Shaping a nanobody against a DUF4325 domain-containing protein

This site on a DUF4325 domain-containing protein from Bacteroidota mixes greasy methionine, leucine and proline side chains with positively charged lysine and arginine. A binder has to cover the nonpolar surface without burying charges that have no partner. Every structure and outcome here is computed rather than measured, with the effect of each change inferred from how a model rates the predicted interface.

Target sequence: MNTIQIKAHVGGTSTNDEGCTLKYLLFPYFRDNVPVMVSFKGTTPMSSSFFNSSFGELIDEFGYDTFKSVVLPRDITASHLNLIKMYIKMHQQNETA

Starting nanobody: EVQLVESGGGLVQAGGSLRLSCVASGITSSRNAMAWYRQPPGNERDWVATIVRDETDYADSVKGRFTVSRDNAKNTLYLQMNSLEPEDTATYYCWDIKNDIWGQGTLVTVSS

Numbering runs sequentially along each chain, with no antibody scheme. Each mutant is made from the best design so far, the incumbent, and all changes are in the nanobody.

1. V52I/D100Y changes CDR2's Val52, which rests on target Met1 and Leu72, and CDR3's Asp100, which forms a salt bridge with target Lys85. Predicted binding strength is far lower than for the starting design, which remains the incumbent. No reliable pose emerges. Losing the charge pair is a plausible cause, but isoleucine may contribute.

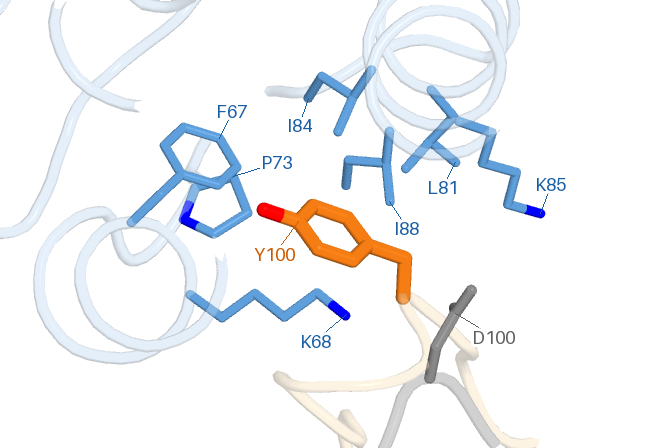
D100Y near target Leu81 and Lys85, with the old side chain gray, the new one orange and target residues blue. These views use one predicted model apiece and draw its polar contacts as dashes; the description keeps to bonds found in a majority of the models.

2. T50S/D57E alters CDR2, where Thr50 lies against target Met37 and Asp57 pairs with target Arg74. Modelled affinity afterwards is sharply reduced, and the nanobody cannot be placed with confidence. Glutamate keeps the charge, so its extra length or the loss of threonine's methyl group may be responsible.

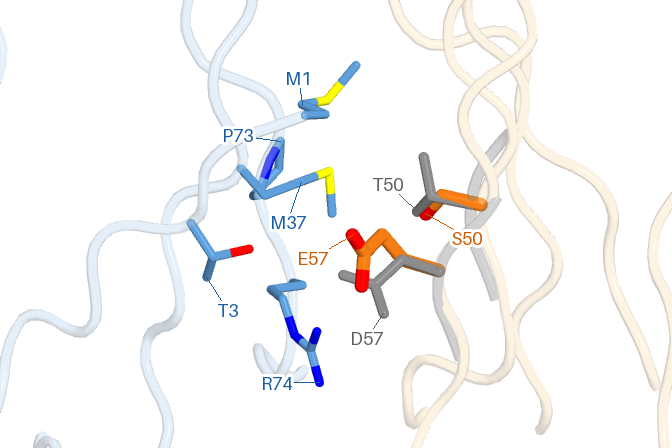
T50S/D57E laid onto the incumbent's pose, near target Met37 and Arg74.

3. T50A/Y58E replaces Thr50, on target Met37, and CDR2's Tyr58, which grazes target Arg74. With the incumbent as the baseline, predicted affinity stays about level, and neither change is kept. Ala50 only brushes Met37, contacts with target Leu72 and Leu81 thin out, and binder Lys63 nears the like-charged Arg74. The contacts do not explain why this costs so little.

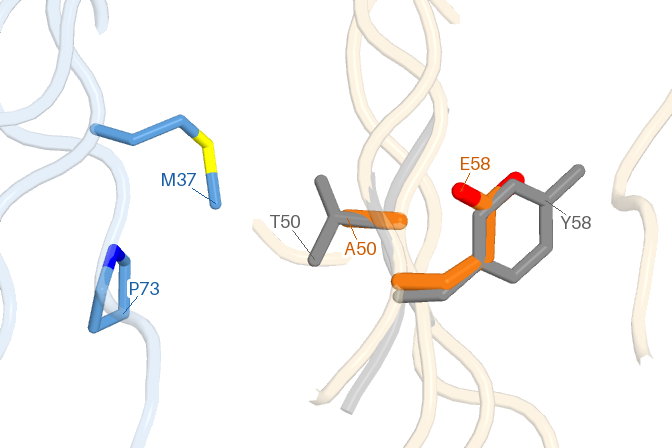
T50A/Y58E with target Met37 and Pro73.

4. D54S/E55Y changes CDR2's Asp54, which has no stable contact, and Glu55, which lies against target Met1 and hydrogen-bonds to its backbone. The model expects essentially unaltered binding, so the incumbent stays. Ser54 remains free, Tyr55 covers target Met1 and Met37, and binder Tyr58 gains a backbone hydrogen bond to target Arg74. These gains may simply offset the lost bond.

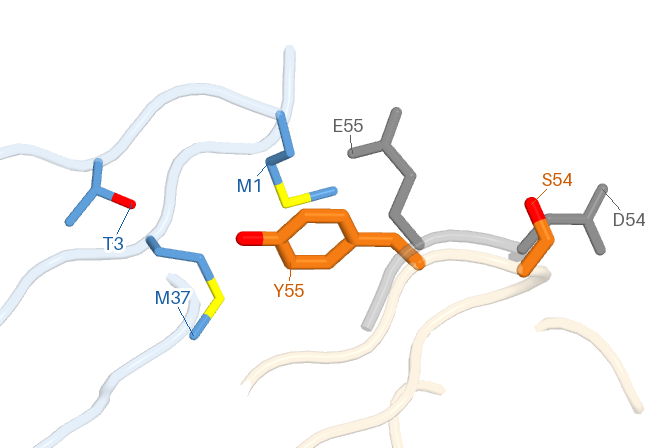
D54S/E55Y with target Met1, Thr3 and Met37.

5. V52L/Y58R replaces Val52, on target Met1 and Leu72, and Tyr58, at the fringe of target Arg74. Predicted binding strength is higher, and this mutant becomes the incumbent. Leu52 keeps valine's contacts and adds target Pro35, while Arg58 stays marginal. Leucine's longer reach probably fills the nonpolar patch better, although this pair alone cannot assign credit.

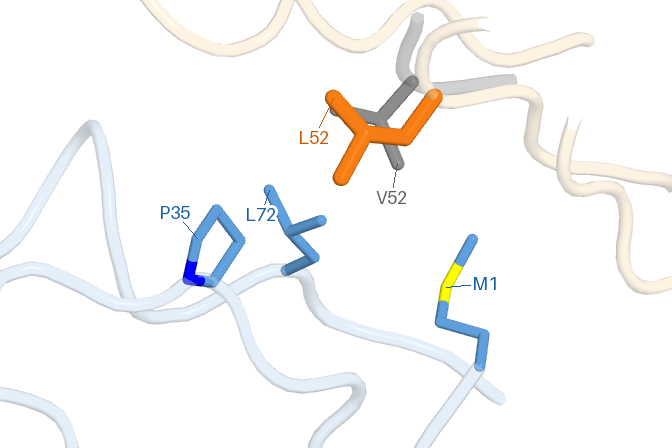
V52L with target Met1, Pro35 and Leu72.

6. I97L changes a CDR3 residue that skims target Pro73. Computed affinity is improved, and Leu97 is carried forward. It touches target Leu72 and Pro73 only lightly, while binder Ala33 and Trp95 lose their respective packing on those residues. The contacts offer no clear reason for the gain.

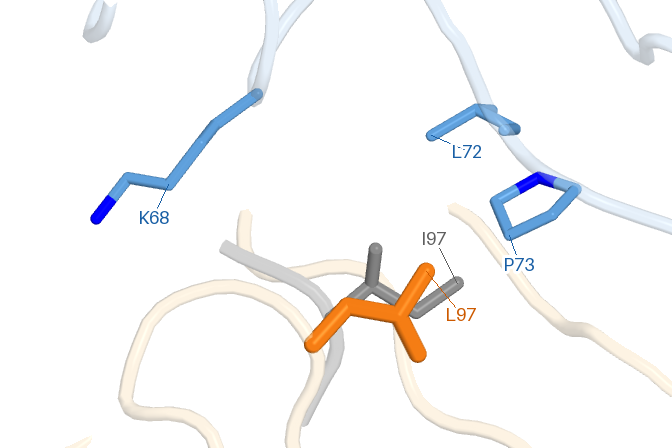
I97L with target Lys68, Leu72 and Pro73.

7. D57H replaces the aspartate that bridges to target Arg74 and now also rests on target Met37. Relative to the incumbent, it greatly lowers predicted affinity and leaves no trustworthy pose. This single change suggests that the arginine needs a negative partner, which the bulkier, mostly neutral histidine cannot supply.

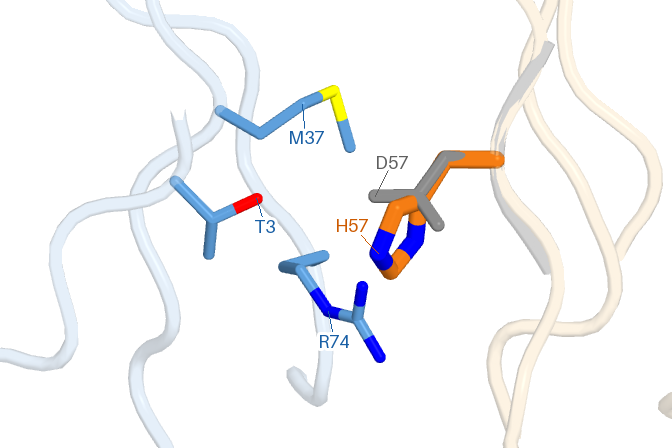
D57H laid onto the incumbent's pose, near target Thr3, Met37 and Arg74.

8. E55Y/R58Y changes Glu55, on target Met1, and Arg58, which hardly meets target Arg74. The model expects much the same binding, and neither change is adopted. Tyr55 adds target Met37 and the Tyr58 backbone bonds to Arg74, but binder Thr50 loses its hold on Met37. One contact may merely be replacing another.

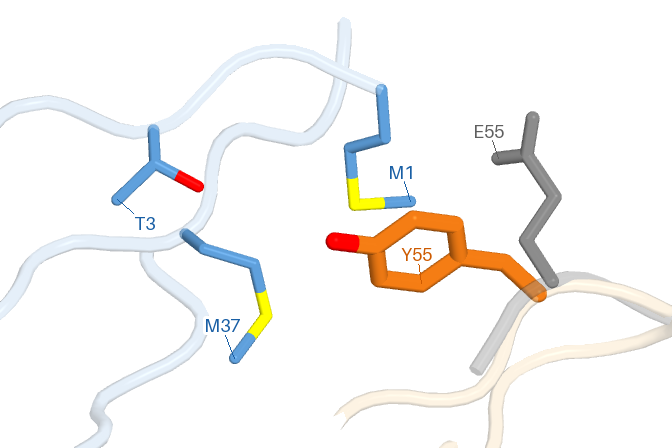
E55Y with target Met1, Thr3 and Met37.

9. L52Y/R58I replaces Leu52, against target Met1, Pro35 and Leu72, and Arg58, at the edge of target Arg74. Binding in the model seems weaker than for the incumbent. Tyr52 meets the same residues and Ile58 remains peripheral. A rigid ring with a hydroxyl may suit the patch less well, though the contacts do not settle the cause.

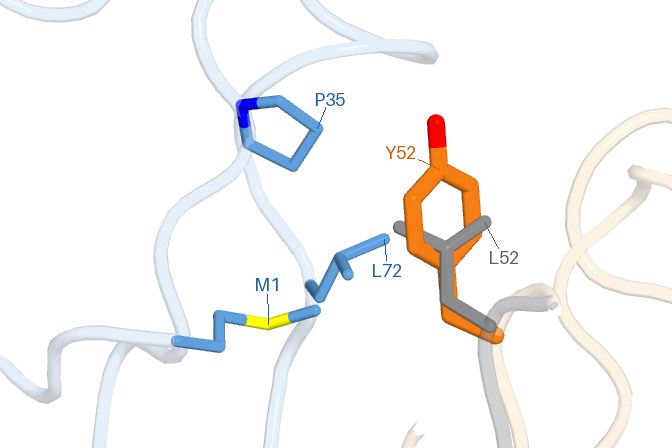
L52Y with target Met1, Pro35 and Leu72.

10. D57T/D100W replaces the aspartates paired with target Arg74 and Lys85. Predicted affinity is greatly reduced, with no dependable pose. Neither new side chain can form a salt bridge, which likely leaves both positive charges poorly compensated.

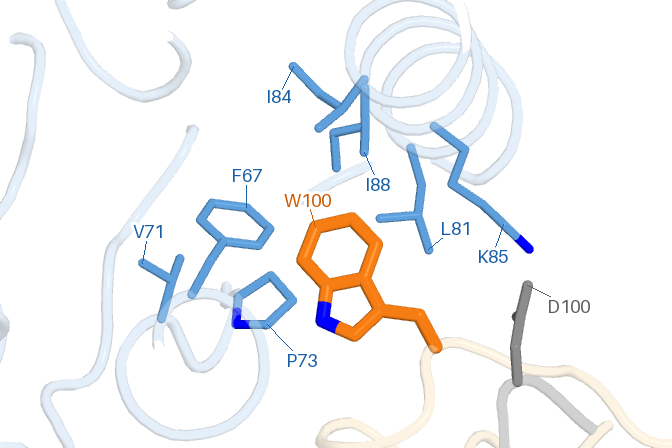
D100W with target Leu81, Ile84 and Lys85.

11. L52V restores valine where leucine touches target Met1, Pro35 and Leu72. Against the incumbent, it lowers computed affinity, so Leu52 stays. Val52 keeps Met1 and Leu72 but loses Pro35. This reversal isolates position 52 and supports the idea that leucine's reach helped in mutant 5.

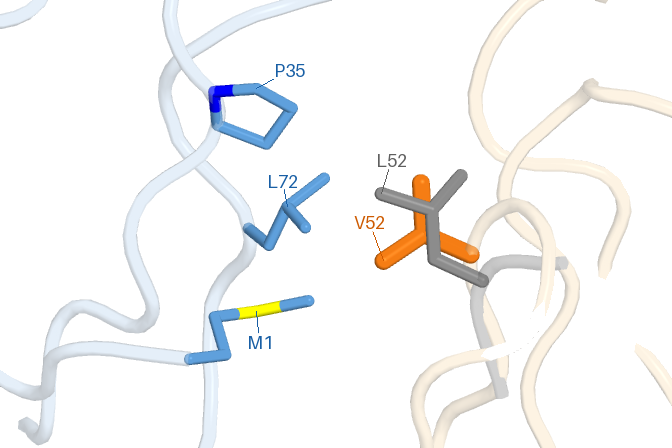
L52V with target Met1, Pro35 and Leu72.

12. T50R/E55T changes Thr50 and Glu55, which lie on target Met37 and Met1 respectively. The model expects severely diminished binding and finds no convincing pose. Arginine may crowd the interface and repel target Arg74, though the shorter side chain at binder position 55 could also matter.

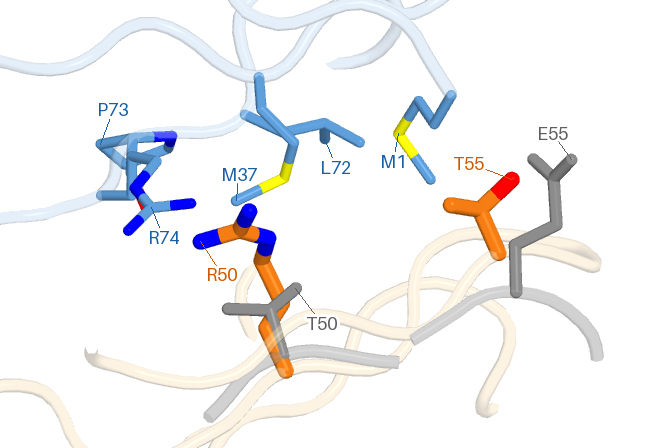
T50R/E55T laid onto the incumbent's pose, near target Met1, Met37 and Arg74.

13. E55Y/L97N replaces Glu55, on target Met1, and Leu97, which brushes target Leu72 and Pro73. Predicted binding strength is higher, making this the incumbent. Tyr55 spans target Met1 and Met37, while Asn97 hydrogen-bonds with target Lys68, engaging its backbone and side chain. Binder Trp95 regains Pro73 and binder Trp102 settles on target Ala78 and Leu81, although binder Leu52 leaves Met1. Earlier mutants containing E55Y were neutral, so the new hydrogen bonds are the likelier explanation.

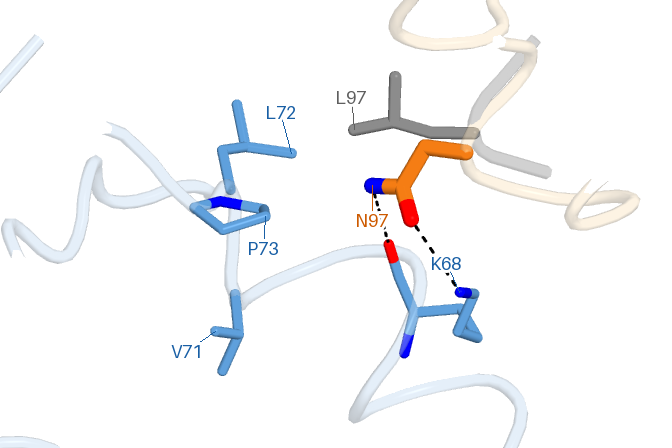
L97N with target Lys68, Val71, Leu72 and Pro73.

14. Y55A/D100R changes Tyr55, on target Met1 and Met37, and Asp100, paired with target Lys85. Modelled affinity is much reduced. Neither new residue holds a contact, the pose shifts, and the losses include the salt bridge from binder Asp60 to target Lys41. Repulsion from Lys85 and removal of the aromatic ring may both contribute.

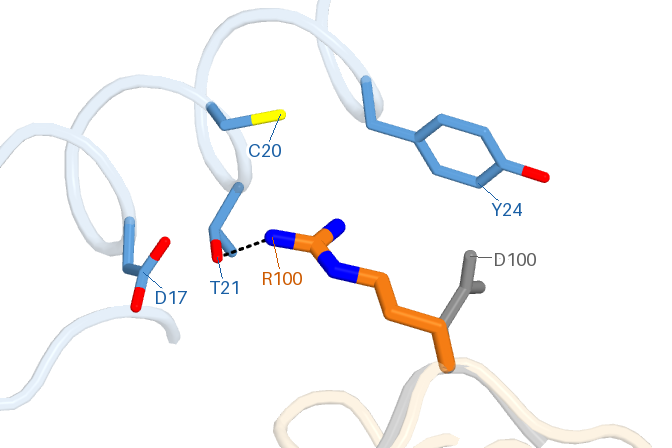
D100R with the old binder laid onto the new pose, near target Asp17, Cys20, Thr21 and Tyr24.

15. D57A/N97E replaces Asp57, the partner of target Arg74, and Asn97, bonded to target Lys68. Compared with the incumbent, it lowers predicted affinity drastically, and the pose becomes uncertain. An acid near Lys68 apparently cannot make up for the missing Arg74 bridge, and may itself disturb the hydrogen bonding.

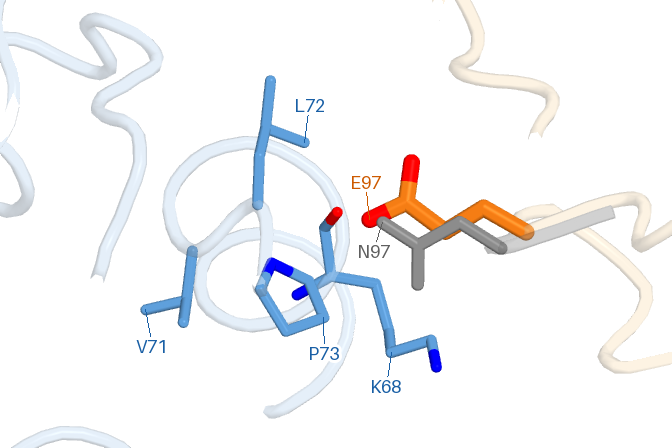
N97E laid onto the incumbent's pose, near target Lys68, Val71, Leu72 and Pro73.

16. R58Y restores tyrosine where arginine grazes target Arg74. The model expects about the same binding, so Arg58 stays. Tyr58 bonds to Arg74 through its backbone and binder Asp57 touches target Met37, but the side chain at position 58 seems to matter little. This mutant differs from mutant 8 only by Asn97, yet matches a stronger incumbent, which supports crediting the asparagine.

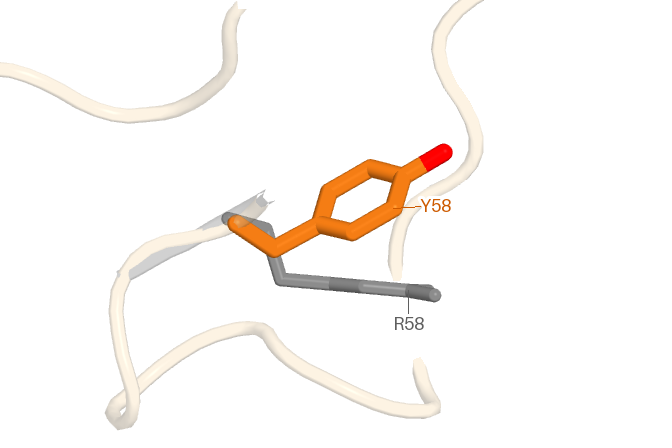
R58Y, with no target residue close enough to be drawn.

The best design is mutant 13, which carries V52L/E55Y/Y58R/I97N relative to the start. It has a confidently modelled interface and is predicted to bind far better than the starting nanobody.

Final sequence: EVQLVESGGGLVQAGGSLRLSCVASGITSSRNAMAWYRQPPGNERDWVATILRDYTDRADSVKGRFTVSRDNAKNTLYLQMNSLEPEDTATYYCWDNKNDIWGQGTLVTVSS

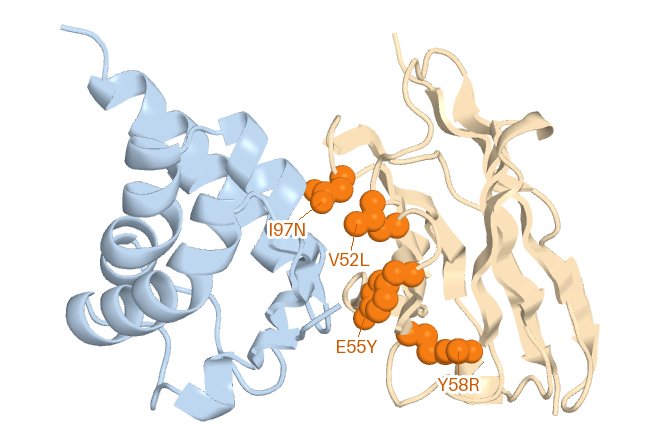
The final complex, with the target pale blue, the binder pale orange and side chains that differ from the start as orange spheres.

For this target, the predictions favor a binder with short acidic side chains facing the positive charges. The clearest case is Asp57 opposite target Arg74. Asp100 opposite target Lys85 also looks important, though it is never changed alone, and Asp60 opposite target Lys41 is untested. The predictions also favor a medium aliphatic Leu52 on target Pro35 and Leu72, and a small hydrogen-bonding Asn97 at target Lys68. Binder position 55 accepts glutamate or tyrosine, and position 58 appears permissive. The unchanged framework residues Tyr37, Glu44, Arg45, Trp47 and Trp102, with CDR3's Trp95, hold the target stretch from Pro73 to Leu81. The changes to avoid are replacing the binder's aspartate at 57 or shortening its leucine at 52 and, on evidence from paired changes only, replacing Asp100 or placing tyrosine at 52 or arginine at 50.